# Substitutions in a nanobody designed against an MqsA family antitoxin

The target is a bacterial type II toxin-antitoxin system MqsA family antitoxin.

Target sequence: MCMFCHCQETKYGTTTHVVTFDNCVIVVKNVPGLECVQCGETFFADDVMEKLDKIVIQARQALSEVVITDYRNMKVA

Starting nanobody, numbered sequentially along the chain: QVQLQESGGGLVQAGGSLRLSCAASERLLPNYAVGWFRQGPGKEREFAAAINQNGGRTYYADSVKGRFTISRDNDKNTVYLQMNSLKPDDTAVYYCAAGGYRSSAGVYDDDKYSYWGQGTQVTVSS

In silico complex, binder last:
């Protein structure tokens, strides 16, 4: 059950994460999470967030105004 | 280990202003919802303000609406809490917290935040 809207259904899935800096927009596709089907509440596990941090930090180094990458492209040790 | 660090607290007269900062060394705050919680003398910790990870939507407790403004600078990896028109009742230890969720509803709930700072004291004298 979703803790916020009290609906009974959540789904495993992926979502697109977008972060904006002054000179760069970074899009990370296929970030895994748990989503409430009614309110759209999405939860990310701590290990997912740690990997997302690394992906965004690396993507920012690409010297591009837009970076589109995929969560699955980086292995986590 | 504490991964968030608050700063900017201190002593201020009623009606004054302070700006708190929350920074991280090992976490990229733009990826997180970031909230400010406070605990006054002899009180339970309570929500003050938050900014979500997606789009920068902001949320405020009724007690601080119109006086506090939360913001972030993604390039500096820092979240700010601008506190204006301070009252003695605002005296508290202020904590910064970060969580990995996208909901507007979860920002009020302290058990939804995975990372916390050690707190900074704000004292408002009459």
């Amino acid at each position: 059950m979703c803790m916020f809207c009290h609906c009974q259904e959540t789904k495993y899935g992926t979502t697109t994460h977008v972060v904006t800096f002054d000179n760069c927009v970074i899009v990370v596709k296929n970030v895994p999470g748990l989503e409430c089907v009614q309110c759209g509440e999405t939860f990310f596990a701590d290990d997912v967030m740690e990997k997302l941090d690394k992906i965004v930090i690396q993507a920012r180094q690409a010297l591009s105004e837009v970076v589109i990458t995929d969560y699955r492209n980086m292995k986590v040790a | 280990q504490v991964q968030l660090q608050e700063s900017g607290g201190g002593l201020v007269q009623a009606g004054g202003s302070l700006r708190l900062s929350c920074a991280a060394s090992e976490r990229l705050l733009p990826n997180y919802a970031v909230g400010w919680f406070r605990q006054g003398p002899g009180k339970e910790r309570e929500f003050a303000a938050a900014i979500n990870q997606n789009g920068g939507r902001t949320y405020y407790a009724d007690s601080v609406k119109g006086r506090f403004t939360i913001s972030r600078d993604n390039d500096k990896n820092t979240v700010y809490l601008q506190m204006n028109s301070l009252k003695p009742d605002d005296t508290a230890v202020y904590y910064c917290a970060a969580g990995g969720y996208r909901s507007s509803a979860g920002v009020y709930d302290d058990d939804k935040y995975s990372y916390w700072g050690q707190g900074t004291q704000v004292t408002v004298s009459s």

All structures and substitution effects here come from computational prediction, and none has been measured.

## R27K

In the starting design, the first incumbent, Arg27 of CDR1 forms a salt bridge with Glu50 on the target's helix and packs against it. With lysine in its place, the variant ranks worse and is dropped. The model cannot place it reliably, so its contacts are unknown. Lysine retains the positive charge, which suggests that charge alone does not secure this position.

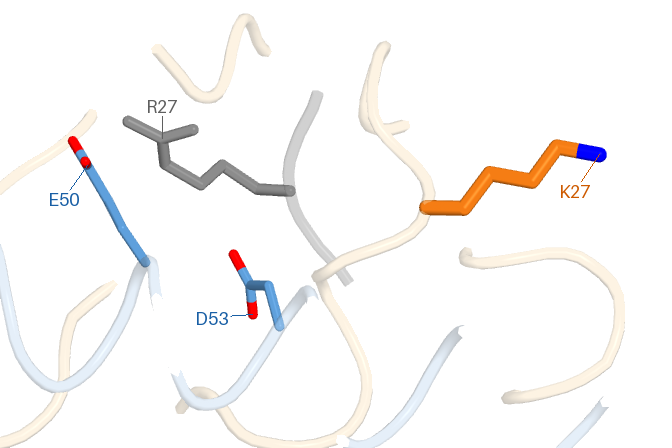
R27K beside target Glu50 and Asp53, overlaid on the incumbent's pose, with the old side chain gray, the new one orange and target residues blue. Dashes in these pictures mark polar contacts in a single prediction; the description keeps to bonds found in a majority of the models.

## R27H+Y101I

Histidine replaces Arg27, the partner of target Glu50, while isoleucine replaces Tyr101, which packs from CDR3 against target Phe43. Predicted affinity falls sharply, and no dependable pose emerges. Histidine is shorter than arginine and mostly neutral, and isoleucine lacks a flat aromatic face. Either could contribute to the loss.

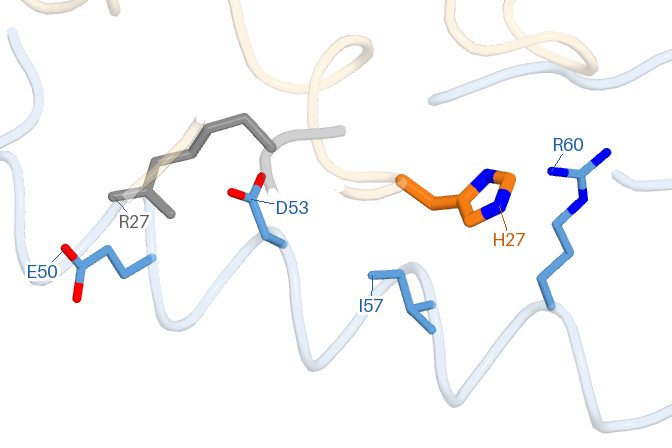
R27H overlaid on the incumbent's pose, with target Glu50, Asp53, Ile57 and Arg60.

## Y101R

This substitution exchanges the ring that rests on target Phe43 for a flexible, positively charged side chain. The variant scores below the incumbent.

The pose shifts, leaving Arg101 only grazing target Phe44 and Asp46. Binder Pro30 now meets target Val19, and binder Asn52 hydrogen bonds to target Glu41. However, binder Arg102 loses its backbone hydrogen bond with target Thr42, Ser103 its bond to Glu41, and Asn31 its packing on His17. The ring at 101 probably helps hold CDR3 in register along the target strand.

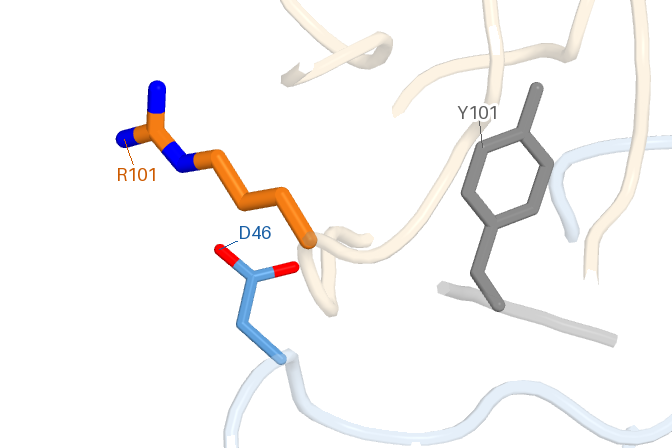
Y101R near target Asp46, with the earlier binder overlaid on the new pose.

## Y101E

Glutamate now takes the place of Tyr101 against target Phe43. The modelled interaction gets much weaker, and the binder's placement is uncertain. A carboxylate is a poor partner for a phenyl ring and may also be repelled by target Glu41. Since both charges fare worse than tyrosine, the site appears to prefer an uncharged ring.

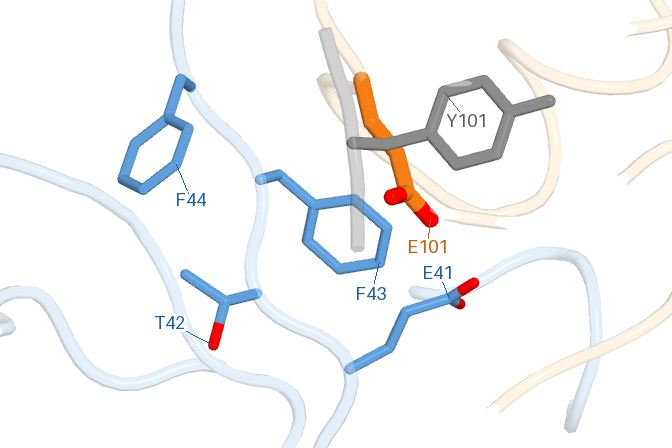
Y101E with target Glu41, Thr42, Phe43 and Phe44.

## S103Y+S114H

Both CDR3 serines donate hydrogen bonds to acidic target residues, Ser103 to Glu41 and Ser114 to Asp46. Replacing them with tyrosine and histidine yields a variant that ranks far worse and has no well-defined pose. The larger rings may not fit where a small hydroxyl reaches its partner, although the effects of the two substitutions cannot be separated.

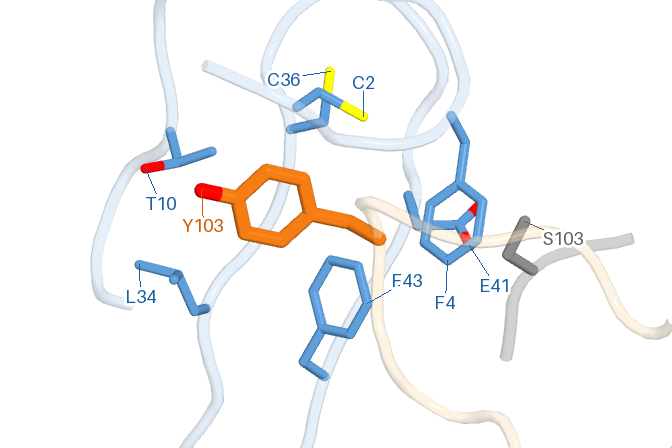
S103Y overlaid on the incumbent's pose, among target Cys2, Phe4, Thr10, Leu34, Cys36, Glu41 and Phe43.

## Y101F+S104T

Tyr101, on target Phe43, loses its hydroxyl, and Ser104, which only brushes target Glu41, gains a methyl group. Predicted affinity rises, and this variant becomes the incumbent.

Phe101 keeps the packing on Phe43, while Thr104 makes no consistent target contact. CDR1 also adjusts: binder Leu28 gains packing on target Asp53 and Ile57, whereas Asn31 lets go of target Leu52 and Tyr32 of target Asp53. A wholly nonpolar ring may suit Phe43 better, or threonine may steady the loop, but neither substitution is tested alone.

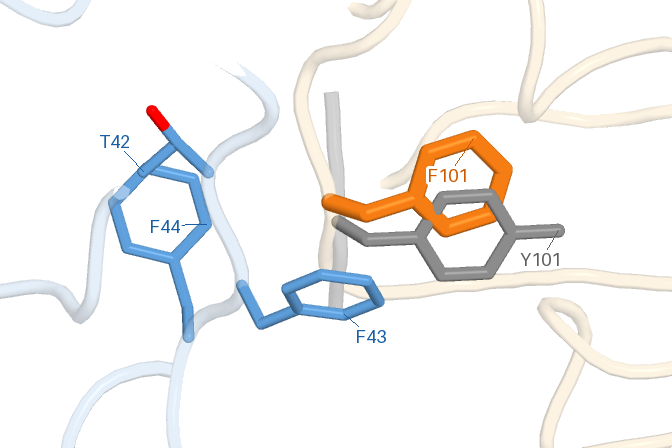
Y101F with target Thr42, Phe43 and Phe44.

## G100Q+S103R

Binder Gly100 makes a backbone-to-backbone hydrogen bond with target Phe44, and Ser103 lies against target Glu41. With glutamine and arginine at these positions, the variant scores far below the incumbent and cannot be placed with confidence. Arginine could in principle pair with Glu41, but both substitutions add considerable bulk where CDR3 runs close to the target, and crowding is a plausible cause.

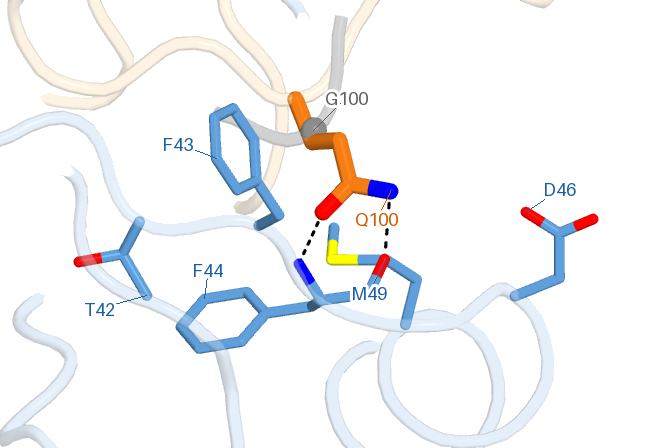
G100Q with target Thr42, Phe43, Phe44, Asp46 and Met49.

## R102A+G106D

Binder Arg102 hydrogen bonds to target His17 and the backbone of Thr16, pairs its own backbone with Thr42, and packs on Phe44. It becomes alanine, while Gly106, in marginal contact with target Phe4 and Glu41, becomes aspartate. The modelled interaction weakens greatly, with no reliable pose. Alanine cannot reproduce arginine's reach across the target strands, and aspartate brings negative charge near Glu41, so both are plausible contributors.

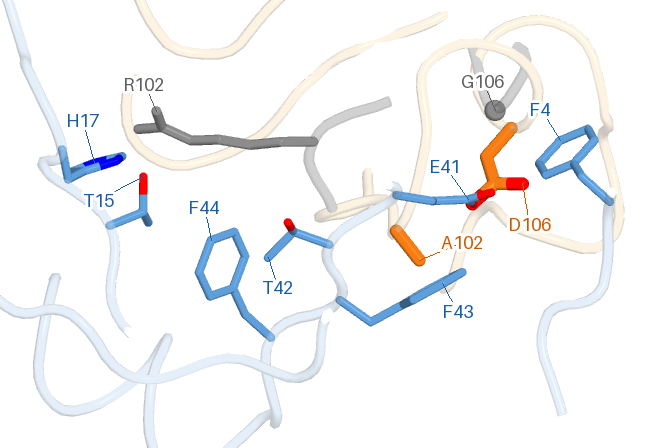
R102A and G106D overlaid on the incumbent's pose, with target Phe4, Thr15, His17, Glu41, Thr42, Phe43 and Phe44.

## L28T+R102S

Threonine replaces binder Leu28, which packs on Asp53, Val56 and Ile57 of the target helix. Serine replaces Arg102, which links target Thr16, His17, Thr42 and Phe44. The pair ranks worse.

Thr28 hydrogen bonds with Asp53 and still touches Val56, but no longer reaches Ile57. Ser102 retains only the backbone bond with Thr42. Elsewhere, binder Ser114 bonds to target Asp46, and binder Gln53 loses its packing on target His17. The new polar contacts apparently do not compensate for shortening two well-engaged side chains, though each substitution's share is unknown.

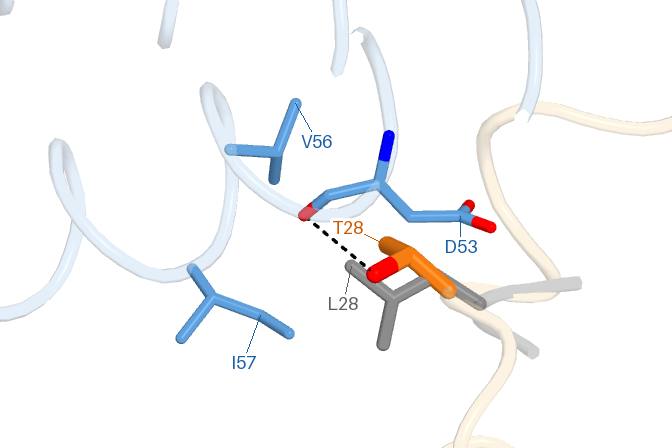
L28T with target Asp53, Val56 and Ile57.

## P30Y

Pro30 in CDR1 packs against target Phe21. When it becomes tyrosine, predicted affinity falls.

Tyr30 covers more of the target, touching Val19, Phe21 and Val56, and binder Asn31 regains target Leu52. Binder Leu28, however, loses Val56. Tyrosine may be competing with its neighbor for the same hydrophobic patch, and removing proline may loosen the loop. A broader contact at one residue need not improve the whole interface.

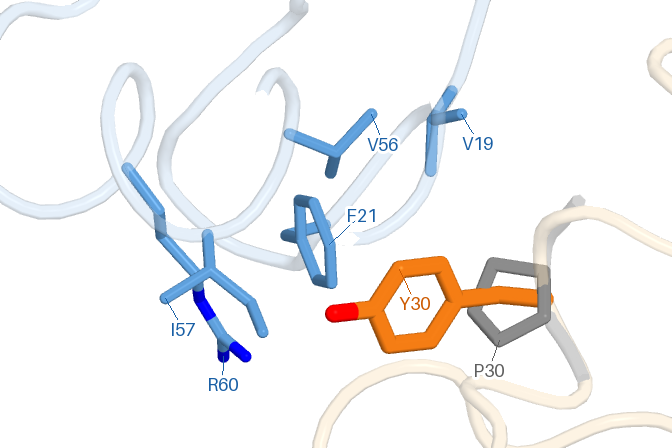
P30Y with target Val19, Phe21, Val56, Ile57 and Arg60.

## D111R

Asp111 in CDR3 makes only glancing contact with target Met3. Reversing its charge leaves the ranking essentially unchanged, and the incumbent is retained.

Arg111 finds no steady partner, consistent with a peripheral position where charge matters little. Other contacts trade off: binder Asn31 recovers target Leu52 and Tyr32 recovers Asp53, while binder Gln53 and Arg102 lose packing on target His17 and Phe44, respectively.

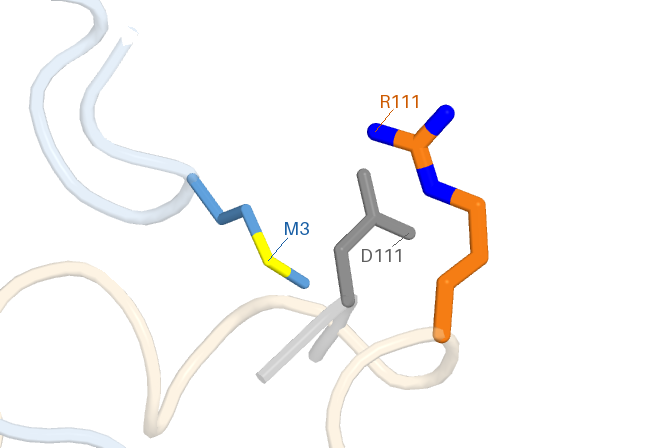
D111R near target Met3.

## R27L

In the incumbent, binder Arg27 forms salt bridges with target Glu50 and Asp53. Leucine removes that charge. The variant scores above the incumbent and replaces it, carrying Y101F and S104T forward.

Leu27 hardly touches Asp53. Binder Asn31 packs on target Leu52, and Tyr32 both packs on and hydrogen bonds to Asp53. CDR1 may settle better without a long, charged side chain at 27, a reading compatible with the lysine result. The same contacts returned in D111R without a net benefit, however, so they do not fully explain the gain. The salt bridges are evidently dispensable in the model.

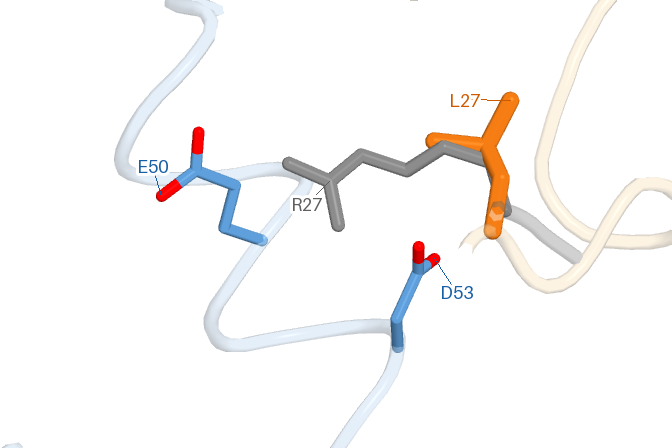
R27L beside target Glu50 and Asp53.

## P30R+G100L

Arginine replaces binder Pro30, which rests on target Phe21, and leucine replaces Gly100, whose backbone bonds with target Phe44. This combination ranks far worse, and its pose is unresolved. It introduces charge at a hydrophobic patch and bulk at a close backbone contact, either of which could be disruptive.

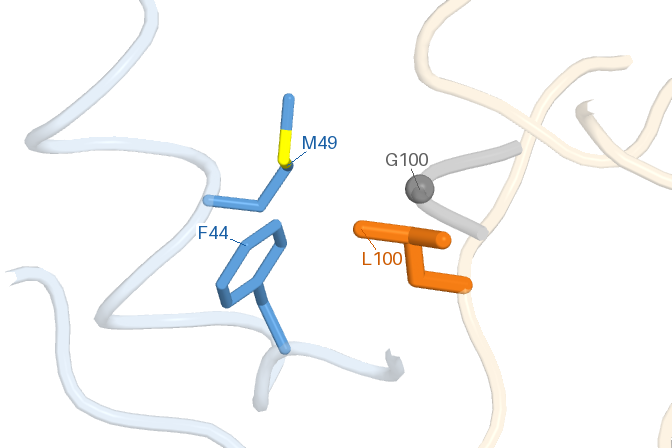
G100L with target Phe44 and Met49.

## Y32I+G106N

Binder Tyr32 packs on target Met49 and Asp53 and hydrogen bonds to the latter, while Gly106 lies just within reach of target Phe4. Substituting isoleucine and asparagine produces a steep fall in predicted affinity and no trustworthy pose. Isoleucine offers neither tyrosine's ring nor its hydroxyl. CDR3 may also depend on glycine's flexibility at 106, so the loss cannot be assigned to position 32 alone.

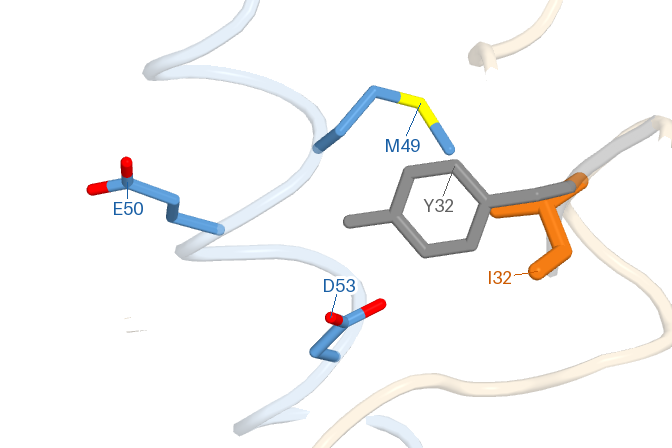
Y32I overlaid on the incumbent's pose, with target Met49, Glu50 and Asp53.

## G100M

Here methionine is the only substitution, replacing the glycine whose backbone pairs with target Phe44. The modelled interaction becomes much weaker, and the model settles on no convincing placement. Even a flexible hydrophobic side chain is thus poorly tolerated. Glycine probably permits a close approach or a backbone conformation that larger residues hinder, which could also account for the variants containing G100Q and G100L.

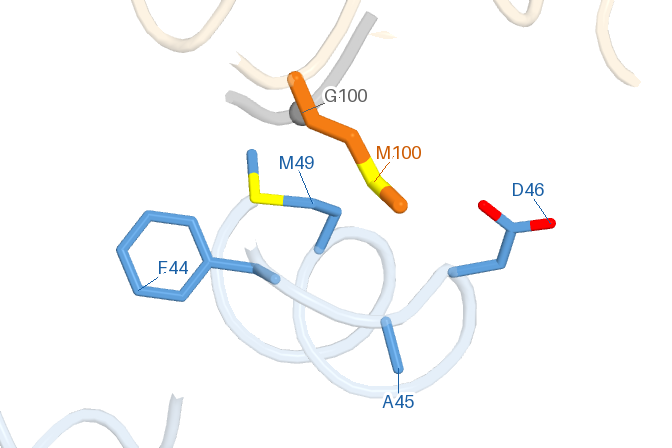
G100M with target Phe44, Ala45, Asp46 and Met49.

## S114A+Y115W

Binder Ser114, hydrogen bonded to target Asp46, becomes alanine. Its neighbor Tyr115, which skims target Asp46 and Glu50, becomes tryptophan. The variant scores about level with the incumbent and is not carried forward.

Ala114 gives up the hydrogen bond, while Trp115 packs on Asp46 and Met49, and binder Arg102 adds a bond to target Thr15. The added packing may offset the lost bond, or both may matter little.

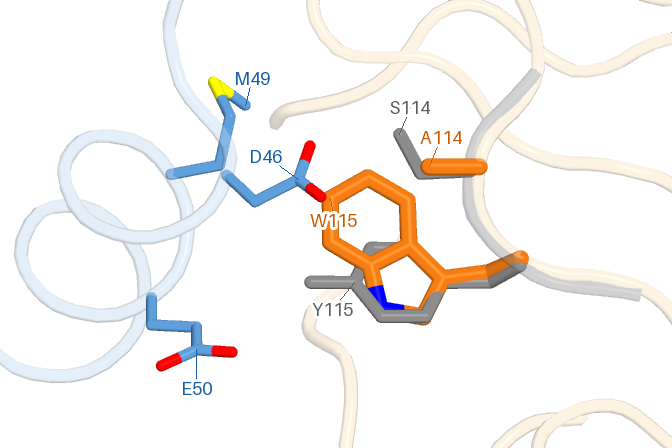
Y115W and S114A with target Asp46, Met49 and Glu50.

## G100S+R102K

Serine replaces binder Gly100 opposite target Phe44. Lysine replaces Arg102, which contacts target Thr16, His17, Thr42 and Phe44. Predicted affinity falls a long way, and the incumbent stands.

Ser100 preserves the backbone pairing with Phe44, adds a further bond to that backbone and touches target Met49. Lys102 keeps arginine's contacts except the hydrogen bond to His17. The bond to the backbone of target Val18 passes from binder Gln53 to Asn54, and binder Ser114 loses target Asp46. These modest changes do not readily explain so large a drop. It does agree with the other variants that replace Gly100 or Arg102, all of which rank worse.

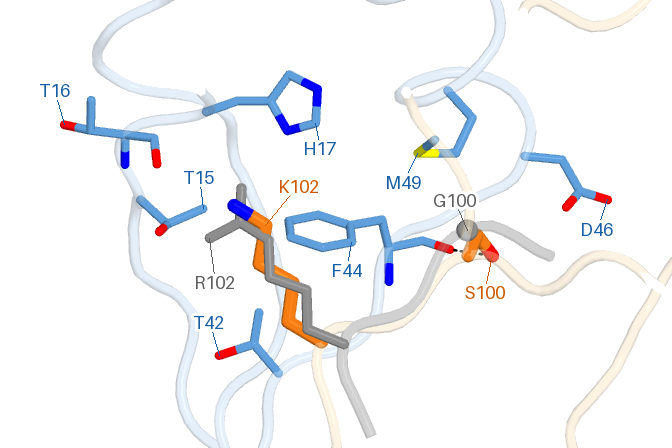
R102K and G100S with target Thr15, Thr16, His17, Thr42, Phe44, Asp46 and Met49.

## The resulting design

The best design carries R27L+Y101F+S104T and ranks far better than the start, with a moderately confident predicted interface. In this model, binder Phe101 packs on target Phe4 as well as Phe43, and Thr104 hydrogen bonds to target Glu41.

Final sequence: QVQLQESGGGLVQAGGSLRLSCAASELLLPNYAVGWFRQGPGKEREFAAAINQNGGRTYYADSVKGRFTISRDNDKNTVYLQMNSLKPDDTAVYYCAAGGFRSTAGVYDDDKYSYWGQGTQVTVSS

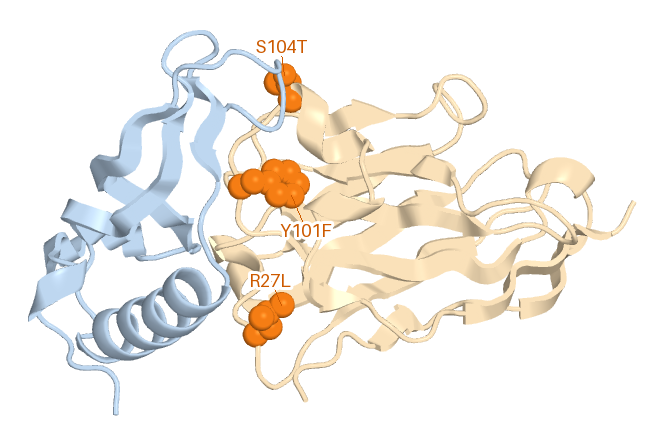
The final complex, with the target pale blue, the binder pale orange and side chains that differ from the start shown as orange spheres.

## What the predictions favor against this target

The predictions favor a CDR3 that pairs closely with the target backbone at Thr42 and Phe44. The preferred residues are glycine at binder position 100, an uncharged aromatic ring at 101 against target Phe43, and arginine at 102 reaching target Thr16 and His17. Small hydroxyl side chains at 103 and 104 suit target Glu41. The evidence is most direct for 100 and 101, as the others change only in pairs.

In CDR1, the favored arrangement places Leu28 on target Val56 and Ile57, compact Pro30 on Phe21, and Asn31 and Tyr32 within hydrogen-bonding reach of Asp53. At 27, leucine is preferred to arginine or lysine despite the acidic target residues nearby. Binder Gln53 contacts target His17 and Val18, and framework Asn74 and Asp75 engage target Thr20, Phe21, Asp22 and Arg60, but these positions are untested.

The predictions argue against a side chain at 100, charge at 101 and bulk at 30. Less directly, they disfavor enlarging 103 or 106 and shortening 28 or 102. The tested substitutions at 111, and S114A together with Y115W, are tolerated without a predicted gain.